The target is an adhesin from Bacillus, or possibly one domain of it. The site of interest spans several strands, a neighbouring helical stretch and nearby loops, and the binder is a nanobody.

Target sequence: MVITESAKQMLTRIIKEQNADGIRFYFAGQGCCGPQLGITLDAPEADDEIKVINGIQVAFDKRILNMTTDVTLDQQGGQLALLGGGDNGCC

Starting nanobody: EVQLVESGGGLVQAGGSLRLFCAASGFKVQYFRMAWLRQAPGKRREWVALIDLALNTQYADSVKDRFTISRDNAKNTVSLQMNSLKPEDTAIYFCARIKRDRPDLWGQGTQVTVSS

Backbone model:
Amino acid sequence: MVITESAKQMLTRIIKEQNADGIRFYFAGQGCCGPQLGITLDAPEADDEIKVINGIQVAFDKRILNMTTDVTLDQQGGQLALLGGGDNGCC
Amino acid sequence: EVQLVESGGGLVQAGGSLRLFCAASGFKVQYFRMAWLRQAPGKRREWVALIDLALNTQYADSVKDRFTISRDNAKNTVSLQMNSLKPEDTAIYFCARIKRDRPDLWGQGTQVTVSS
Repeated sequence: MVITESAKQMLTRIIKEQNADGIRFYFAGQGCCGPQLGITLDAPEADDEIKVINGIQVAFDKRILNMTTDVTLDQQGGQLALLGGGDNGCC
Repeated sequence: EVQLVESGGGLVQAGGSLRLFCAASGFKVQYFRMAWLRQAPGKRREWVALIDLALNTQYADSVKDRFTISRDNAKNTVSLQMNSLKPEDTAIYFCARIKRDRPDLWGQGTQVTVSS
């Protein structure tokens, strides 16, 4: 997965402000076009896979780790945006 | 001090629309997974909708395509647009902040009553 420089700058600020360790990707449920991913600032769970991506600590639920390879985390207009793994409207 | 306050509930006829608001203080809603839940008389509290940091949303099947959760970072609010309301949507609606897949902060709730 990719974290853009603009997203890194925003995440670095948020992580420090919230006294978090990083971000966590979770399984957000089965969408009509396949599994969906979500993001929180929650601490890693015991069974998470932890990686450092562009200087950001990222915890992955092991069930969804292989789903994140094509995902880009970006920032658009001051809002985090998850691209590449998103909903394509097939419902 | 952290707080959630729901508003916008009321009486509406079946087929009508209503918009609920959740105002947060003491924290920024954009940094948390936020949810709406509801509890009808004599029933268990159930998930209605969730929204996360990157605006990913999830909905209960019973409200899918009728309800829309949204977030306004500038106003520090979360909203629930409810369309095509049915009598079975009658409930107290609660806004919640979610940590580790659990609500850790609740509002007092706002009553929604849908008449036939």

All structures and binding effects described here are computed predictions, not laboratory measurements. Residues are numbered sequentially along each chain, without an antibody numbering scheme.

At the start, the binder's CDR1 loop sets Tyr31 against the target's helix and Arg33 against the target's Tyr26. CDR2 lies along the strands, while Arg100 in CDR3 reaches an acidic target loop. Each step swaps binder residues in the current lead, the best design so far, and is judged against it.

## Step 1: positions 28 and 55

Are Lys28 to Asn and Leu55 to Val, taken together, beneficial, detrimental or neutral? Detrimental, the prediction says. Position 28 has no lasting contact either way, but in CDR2 the shorter valine nearly loses the target's Gln79. Binder Ala54 gains packing, while Leu53 and Gln58 lose hydrogen bonds, suggesting that the loop sits differently. The starting design remains the current lead.

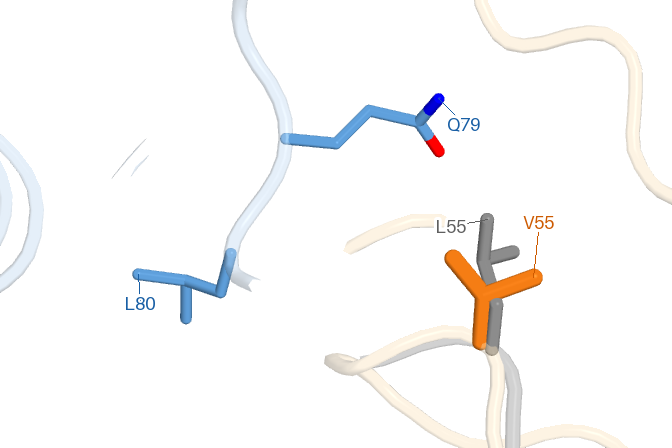
Leu55 to Val beside the target's Gln79 and Leu80, with the old side chain gray, the new one orange and target residues blue. Here and below, any dashes link polar atoms that lie close in one sampled model; the text follows the consensus of the predictions, so the two can differ.

## Step 2: positions 31, 33 and 56

Is combining Tyr31 to Ser, Arg33 to Ile and Asn56 to Trp deleterious to binding? Yes, severely so in the model, which finds no reliable bound arrangement. Serine probably cannot replace tyrosine's packing against the target's Ile14 and Gln18, and tryptophan may crowd the strand where asparagine made a hydrogen bond. No single swap can be blamed.

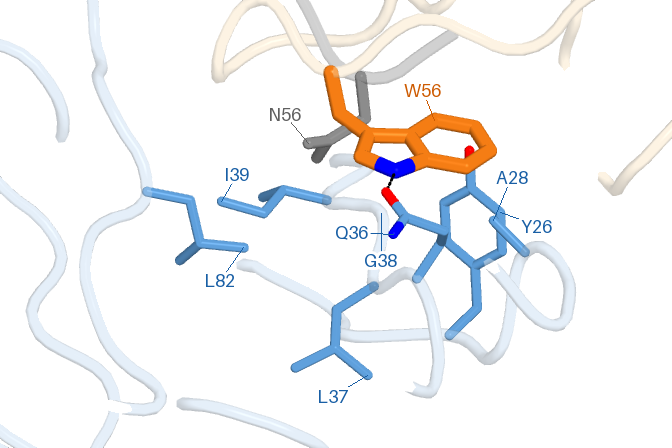
Asn56 to Trp near the target's Leu37, Gly38 and Leu82.

## Step 3: positions 55, 56 and 100

Do Leu55 to His, Asn56 to Val and Arg100 to Ile make binding tighter, looser or the same? Looser, by prediction. Histidine only grazes the target's Gln79, and valine trades a hydrogen bond for packing against target Leu37 and Gly38. Uncharged isoleucine keeps the backbone hydrogen bond to target Asp42 but forfeits arginine's salt bridge with Glu45.

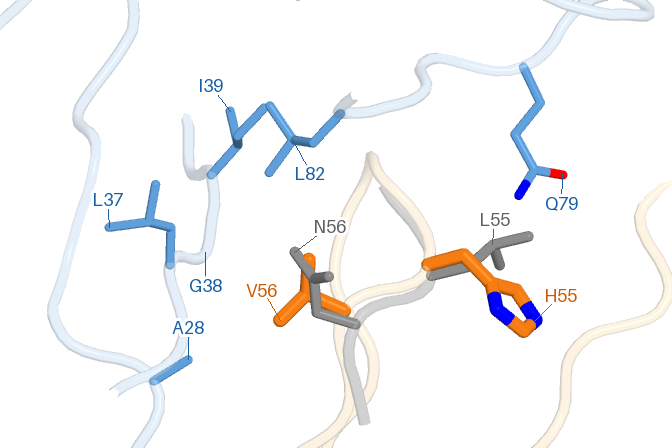
Asn56 to Val and Leu55 to His near the target's Leu37, Gly38 and Gln79.

## Step 4: positions 28, 33 and 55

Does a variant with Lys28 to His, Arg33 to Leu and Leu55 to Asn improve on the current lead? No, it is a large predicted setback. Arg33 and Leu55 had rested against the target's Tyr26 and Gln79 respectively, but the new complex is too uncertain to show what their replacements do.

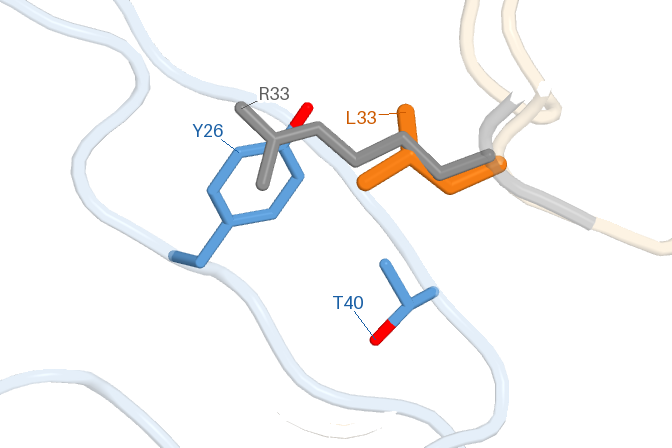
Arg33 to Leu beside the target's Tyr26 and Thr40.

## Step 5: positions 31 and 33

Imagine changing only Tyr31 to Phe and Arg33 to Tyr: how would affinity compare? It is expected to be far lower, with no dependable placement on the target. Phenylalanine lacks the hydroxyl that can bond to target Glu17, and tyrosine removes a positive charge beside the ring of target Tyr26. Either loss could matter.

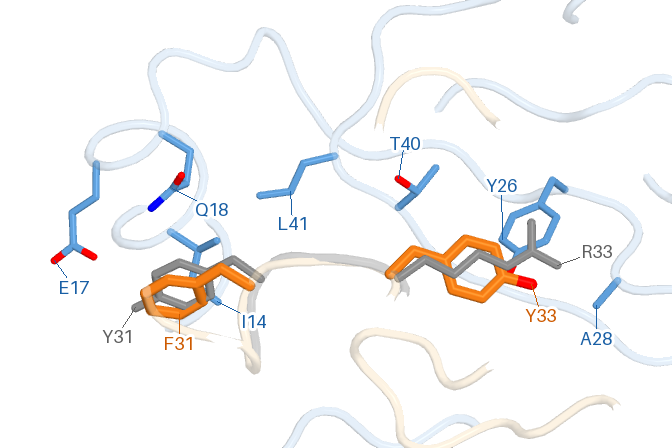
Tyr31 to Phe and Arg33 to Tyr near the target's Ile14, Glu17 and Tyr26.

## Step 6: positions 32, 33 and 52

Would you call Phe32 to Tyr, Arg33 to Lys and Asp52 to Phe helpful, harmful or neutral? Very harmful in the prediction, which yields no credible complex. Lysine preserves the charge, but phenylalanine's side chain cannot replace aspartate's hydrogen bonds to the target's Tyr26 and Ile39 backbone, a plausible part of the cost.

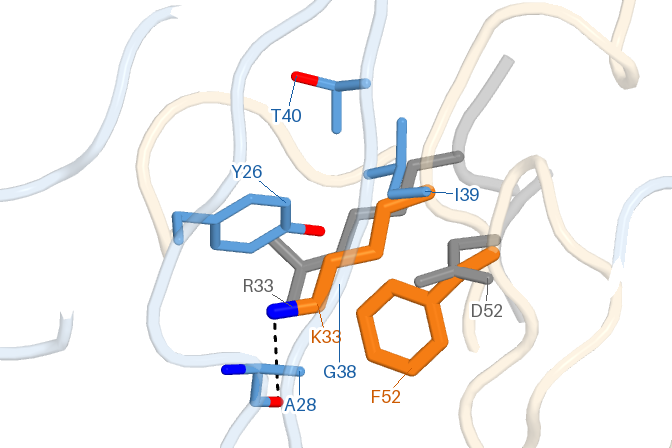
Asp52 to Phe and Arg33 to Lys near the target's Tyr26, Ile39 and Thr40.

## Step 7: positions 33, 53 and 54

Do Arg33 to Ile, Leu53 to Met and Ala54 to Asp damage binding? Yes, heavily: the model cannot settle on a binding mode. Aspartate brings a charge where alanine met the target's nonpolar Leu80 and Leu82, which is probably costly. Every variant lacking Arg33 has fared very badly, though each carries other swaps.

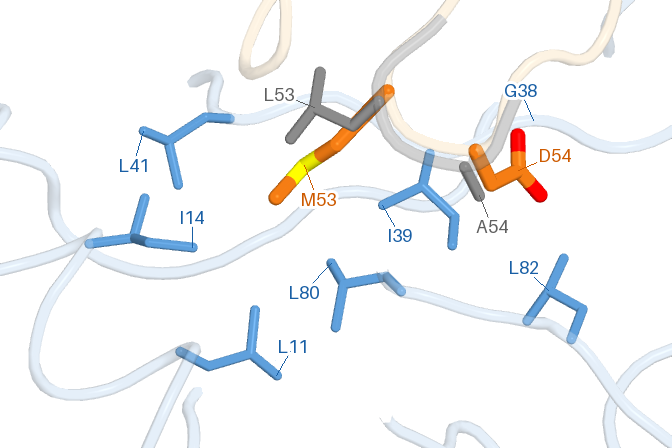
Leu53 to Met and Ala54 to Asp among the target's Ile39, Leu41, Leu80 and Leu82.

## Step 8: positions 31 and 99

What is your verdict on Tyr31 to His with Lys99 to His: tighter, looser or the same? Looser, as modelled. His31 still meets the target's Ile14 and makes a backbone hydrogen bond to Gln18, but loses the Gln18 packing and the Glu17 bond. The smaller ring may cover the helix less well. His99 makes only faint contact, as lysine did.

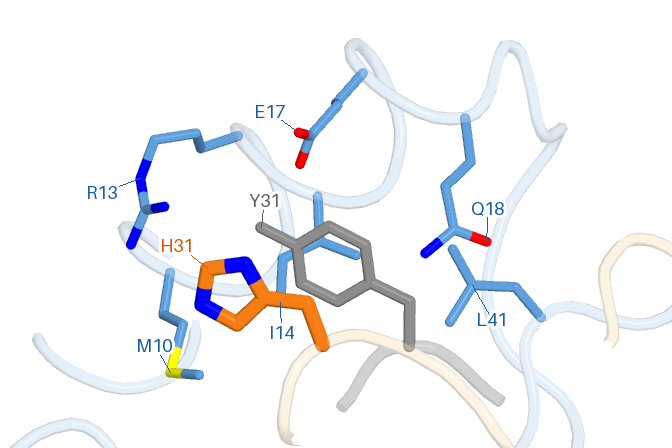
Tyr31 to His beside the target's Ile14, Glu17 and Gln18.

## Step 9: positions 53 and 100

Is Leu53 to Ile with Arg100 to Gln an improvement? Yes, a predicted improvement, and both swaps enter the current lead. Isoleucine retains leucine's contacts and adds the target's Ile39 and Leu80, so its branching seems to suit this nonpolar patch. Glutamine gives up the salt bridge to target Glu45, but packs against Asp42 and bonds to the Ala43 backbone. The credit cannot be divided.

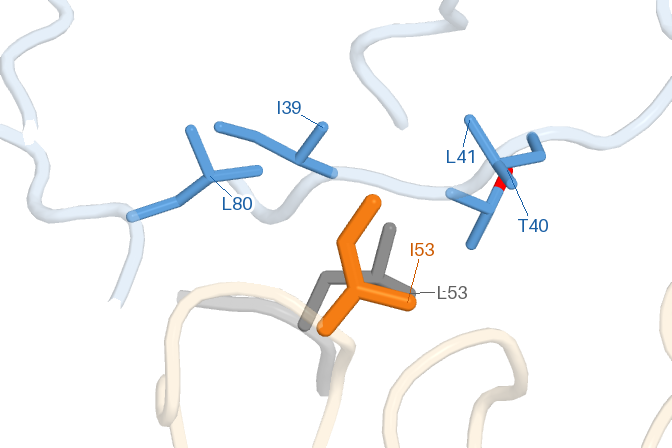
Leu53 to Ile among the target's Ile39, Thr40, Leu41 and Leu80.

## Step 10: positions 31 and 54

Picture the current lead with Tyr31 to Lys and Ala54 to Ile: what happens to affinity? Computed affinity falls sharply, and the binder's placement becomes unreliable. Lysine takes an aromatic ring off the target's helix, while isoleucine may be too bulky where alanine meets target Leu80.

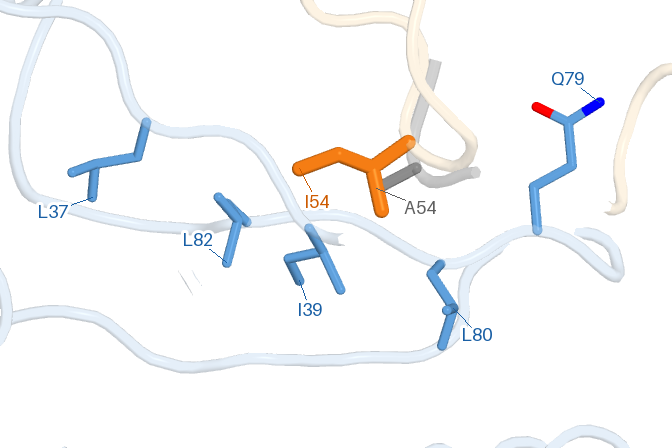
Ala54 to Ile near the target's Ile39, Leu80 and Leu82.

## Step 11: positions 52, 55 and 56

Are Asp52 to Lys, Leu55 to Glu and Asn56 to Ser beneficial, detrimental or neutral? Strongly detrimental by prediction, leaving no trustworthy complex. Aspartate accepts hydrogen bonds at the target's Tyr26 and Ile39, a role that a long, positive donor is unlikely to fill. The other swaps may add to the loss.

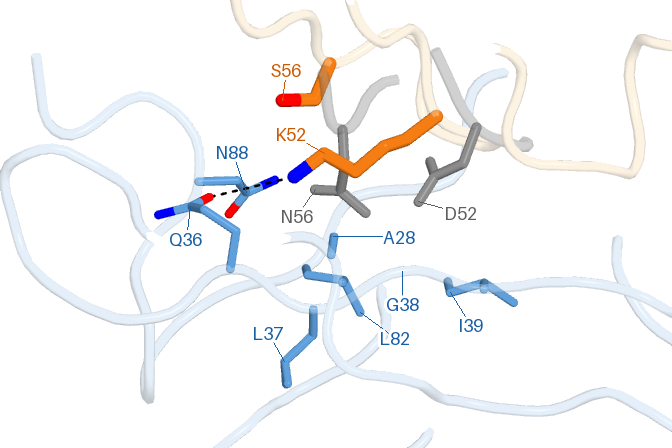
Asp52 to Lys and Asn56 to Ser near the target's Leu37, Gly38 and Ile39.

## Step 12: positions 30 and 99

Is Gln30 to Met with Lys99 to Trp deleterious? No, it is predicted to be advantageous, and both swaps are kept. Where lysine only brushed the target's Asp42, tryptophan's broad ring lies against Leu41 and Asp42. Binder Asp101 gains a backbone hydrogen bond to that Asp42, and binder Phe32 settles against target Gln18. Met30 merely skims target Met10 and Gly78.

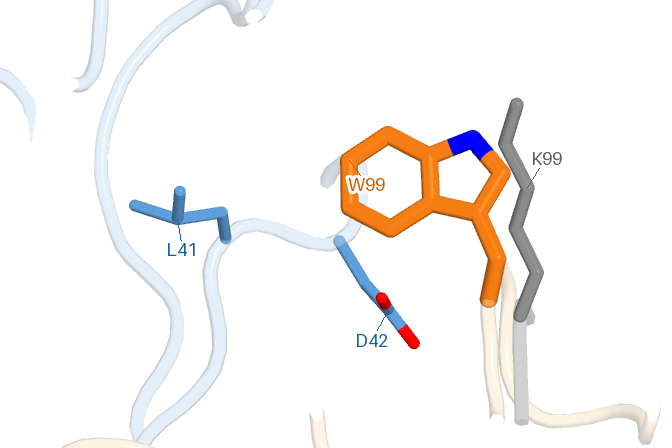
Lys99 to Trp beside the target's Leu41 and Asp42.

## Step 13: positions 31, 53 and 99

Do Tyr31 to Phe, Ile53 to Thr and Trp99 to Tyr tighten binding, loosen it or leave it alone? They loosen it greatly in the model, and no clear bound structure emerges. Likely costs include the lost hydroxyl near target Glu17, a polar threonine in the nonpolar patch, and a smaller ring against target Leu41.

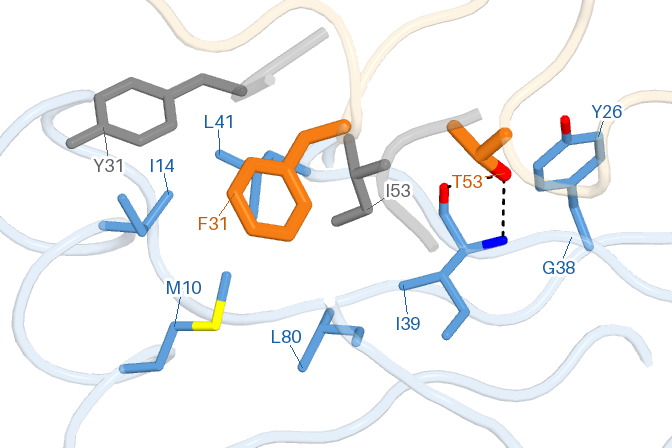
Tyr31 to Phe and Ile53 to Thr near the target's Ile14, Ile39, Leu41 and Leu80.

## Step 14: position 99

Does Trp99 to Ser alone beat the current lead? No, predicted binding weakens. Serine loses the packing against target Leu41 and scarcely reaches Asp42, and binder Asp101 loses its backbone hydrogen bond. This isolated swap shows that tryptophan contributes, probably through its broad surface.

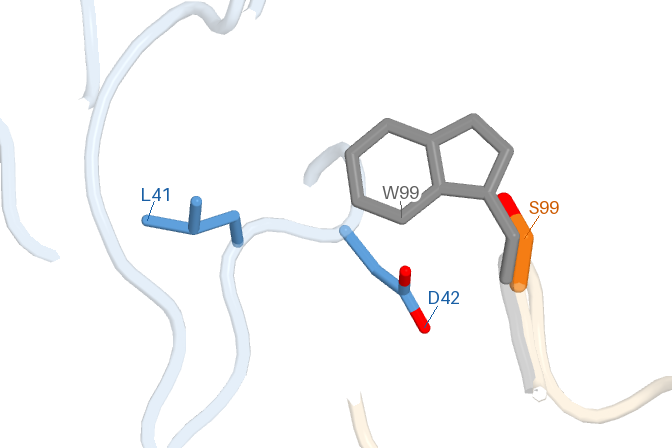
Trp99 to Ser beside the target's Leu41 and Asp42.

## Step 15: positions 50 and 56

Suppose only Leu50 to Phe and Asn56 to His are made: how does affinity compare? It is expected to be lower. Phenylalanine loses leucine's light touch on target Tyr26. Histidine rests against target Ala28, while binder Ala54 loses its packing with target Leu80, hinting that the rings shift CDR2.

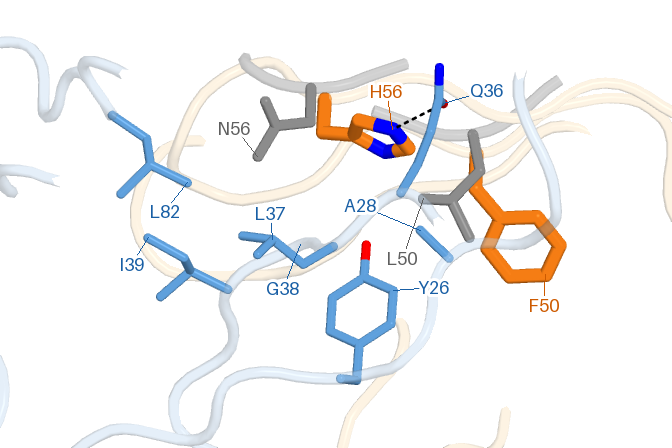
Asn56 to His and Leu50 to Phe near the target's Tyr26, Ala28 and Gly38.

## Step 16: position 55

Is Leu55 to Ile helpful, harmful or neutral? Harmful, according to the prediction. Both side chains lie against the target's Gln79, so the contacts do not explain the difference.

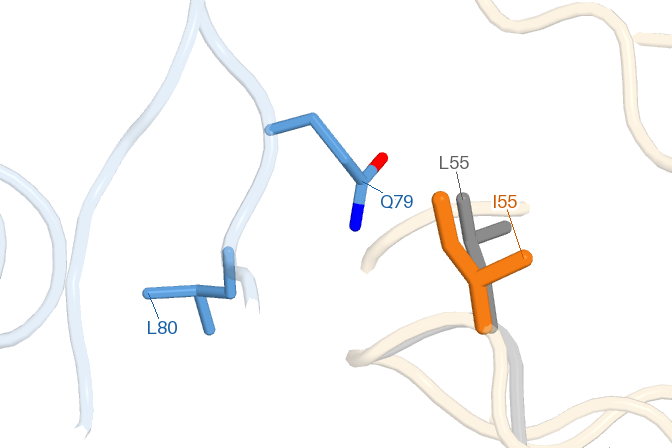
Leu55 to Ile beside the target's Gln79 and Leu80.

## Step 17: position 32

Does Phe32 to Glu hurt binding? Yes, modelled binding suffers greatly. Glutamate hardly reaches the target's Gln18, where the ring had packed, and binder Tyr31 and Gln100 lose hydrogen bonds to target Glu17 and Ala43. The ring may therefore help position both CDR1 and CDR3.

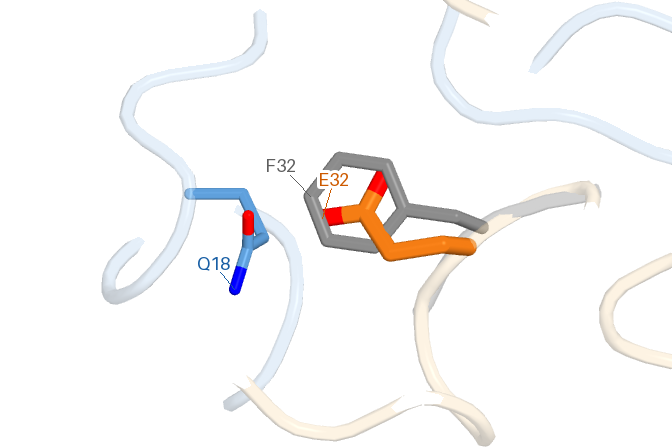
Phe32 to Glu beside the target's Gln18.

## Step 18: position 56

What is your verdict on Asn56 to Gln: tighter, looser or the same? Tighter, by prediction, and the swap joins the current lead. Asparagine only skimmed the strands, whereas glutamine packs against the target's Gly38 and Leu82. An extra methylene apparently supplies the reach while keeping the amide.

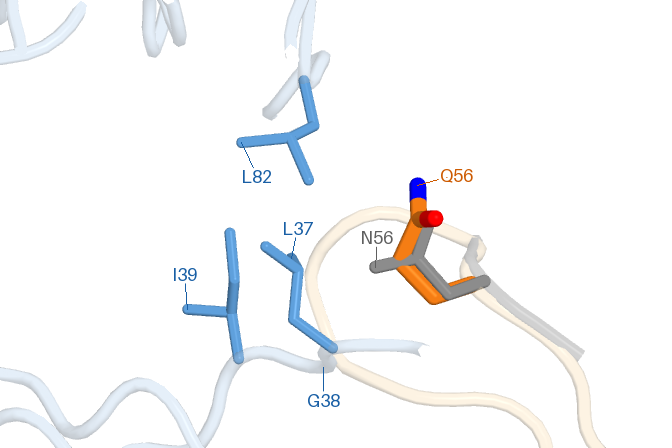
Asn56 to Gln near the target's Leu37, Gly38, Ile39 and Leu82.

## Step 19: positions 28, 31 and 34

Do Lys28 to Pro, Tyr31 to Trp and Met34 to Ile improve on the current lead? Yes, predicted binding improves, and all three are kept. Tryptophan retains the target's Ile14 and exchanges polar Glu17 and Gln18 for nonpolar Met10, Leu11 and Leu41. Burying that surface is a plausible cause, although positions 28 and 34, which make no stable target contact, could help shape CDR1.

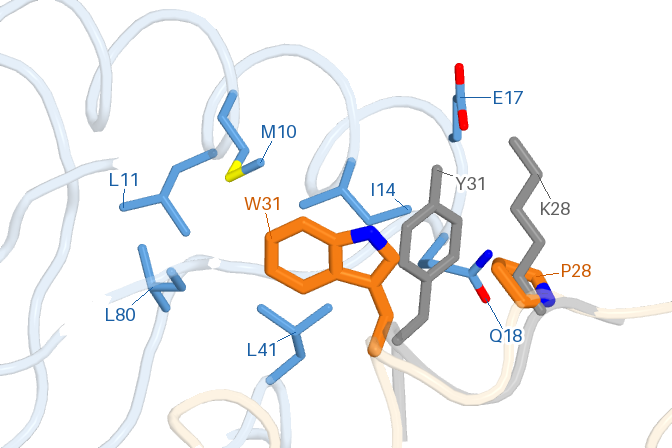
Tyr31 to Trp and Lys28 to Pro, shown with the target's Met10, Leu11, Ile14 and Leu41.

## What the target wants

The best design combines the swaps from steps 9, 12, 18 and 19. It is predicted to bind far better than the start, with a confidently modelled interface.

Final nanobody: EVQLVESGGGLVQAGGSLRLFCAASGFPVMWFRIAWLRQAPGKRREWVALIDIALQTQYADSVKDRFTISRDNAKNTVSLQMNSLKPEDTAIYFCARIWQDRPDLWGQGTQVTVSS

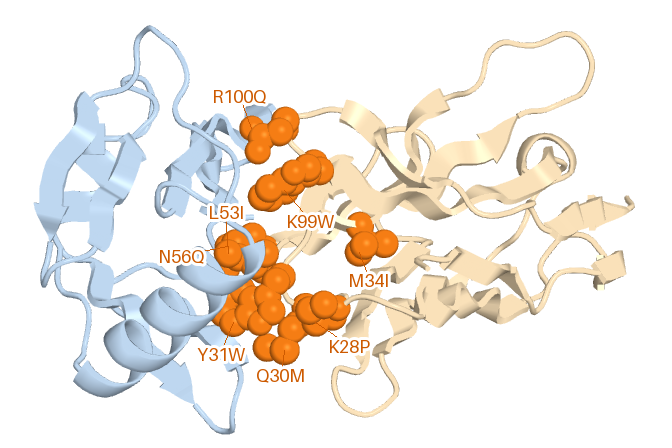
The final complex, with the target pale blue, the binder pale orange and side chains that differ from the start as orange spheres.

The predictions favor nonpolar coverage around the target's Leu41, with the binder's Trp31 toward the helix, Ile53 on the strands and Trp99 beside the loop. They also favor Phe32 against target Gln18, Leu55 against target Gln79, and the reach of Gln56 toward target Gly38.

Polar contacts complete the interface. Binder Asp52 bonds to target Tyr26 and Ile39, while binder Arg33 lies against Tyr26 and forms a salt bridge with target Asp42. The binder's Gln100 bonds to the acidic loop, its Gln58 to target Ala28, and its framework Arg71 and Asn73 to target Gln79.

Single swaps argue against glutamate at binder position 32, isoleucine at 55 and serine at 99. Less certainly, because those swaps came in groups, the predictions discourage replacing Arg33 or Asp52, putting bulk or charge at 54, shrinking residue 31 or making 53 polar.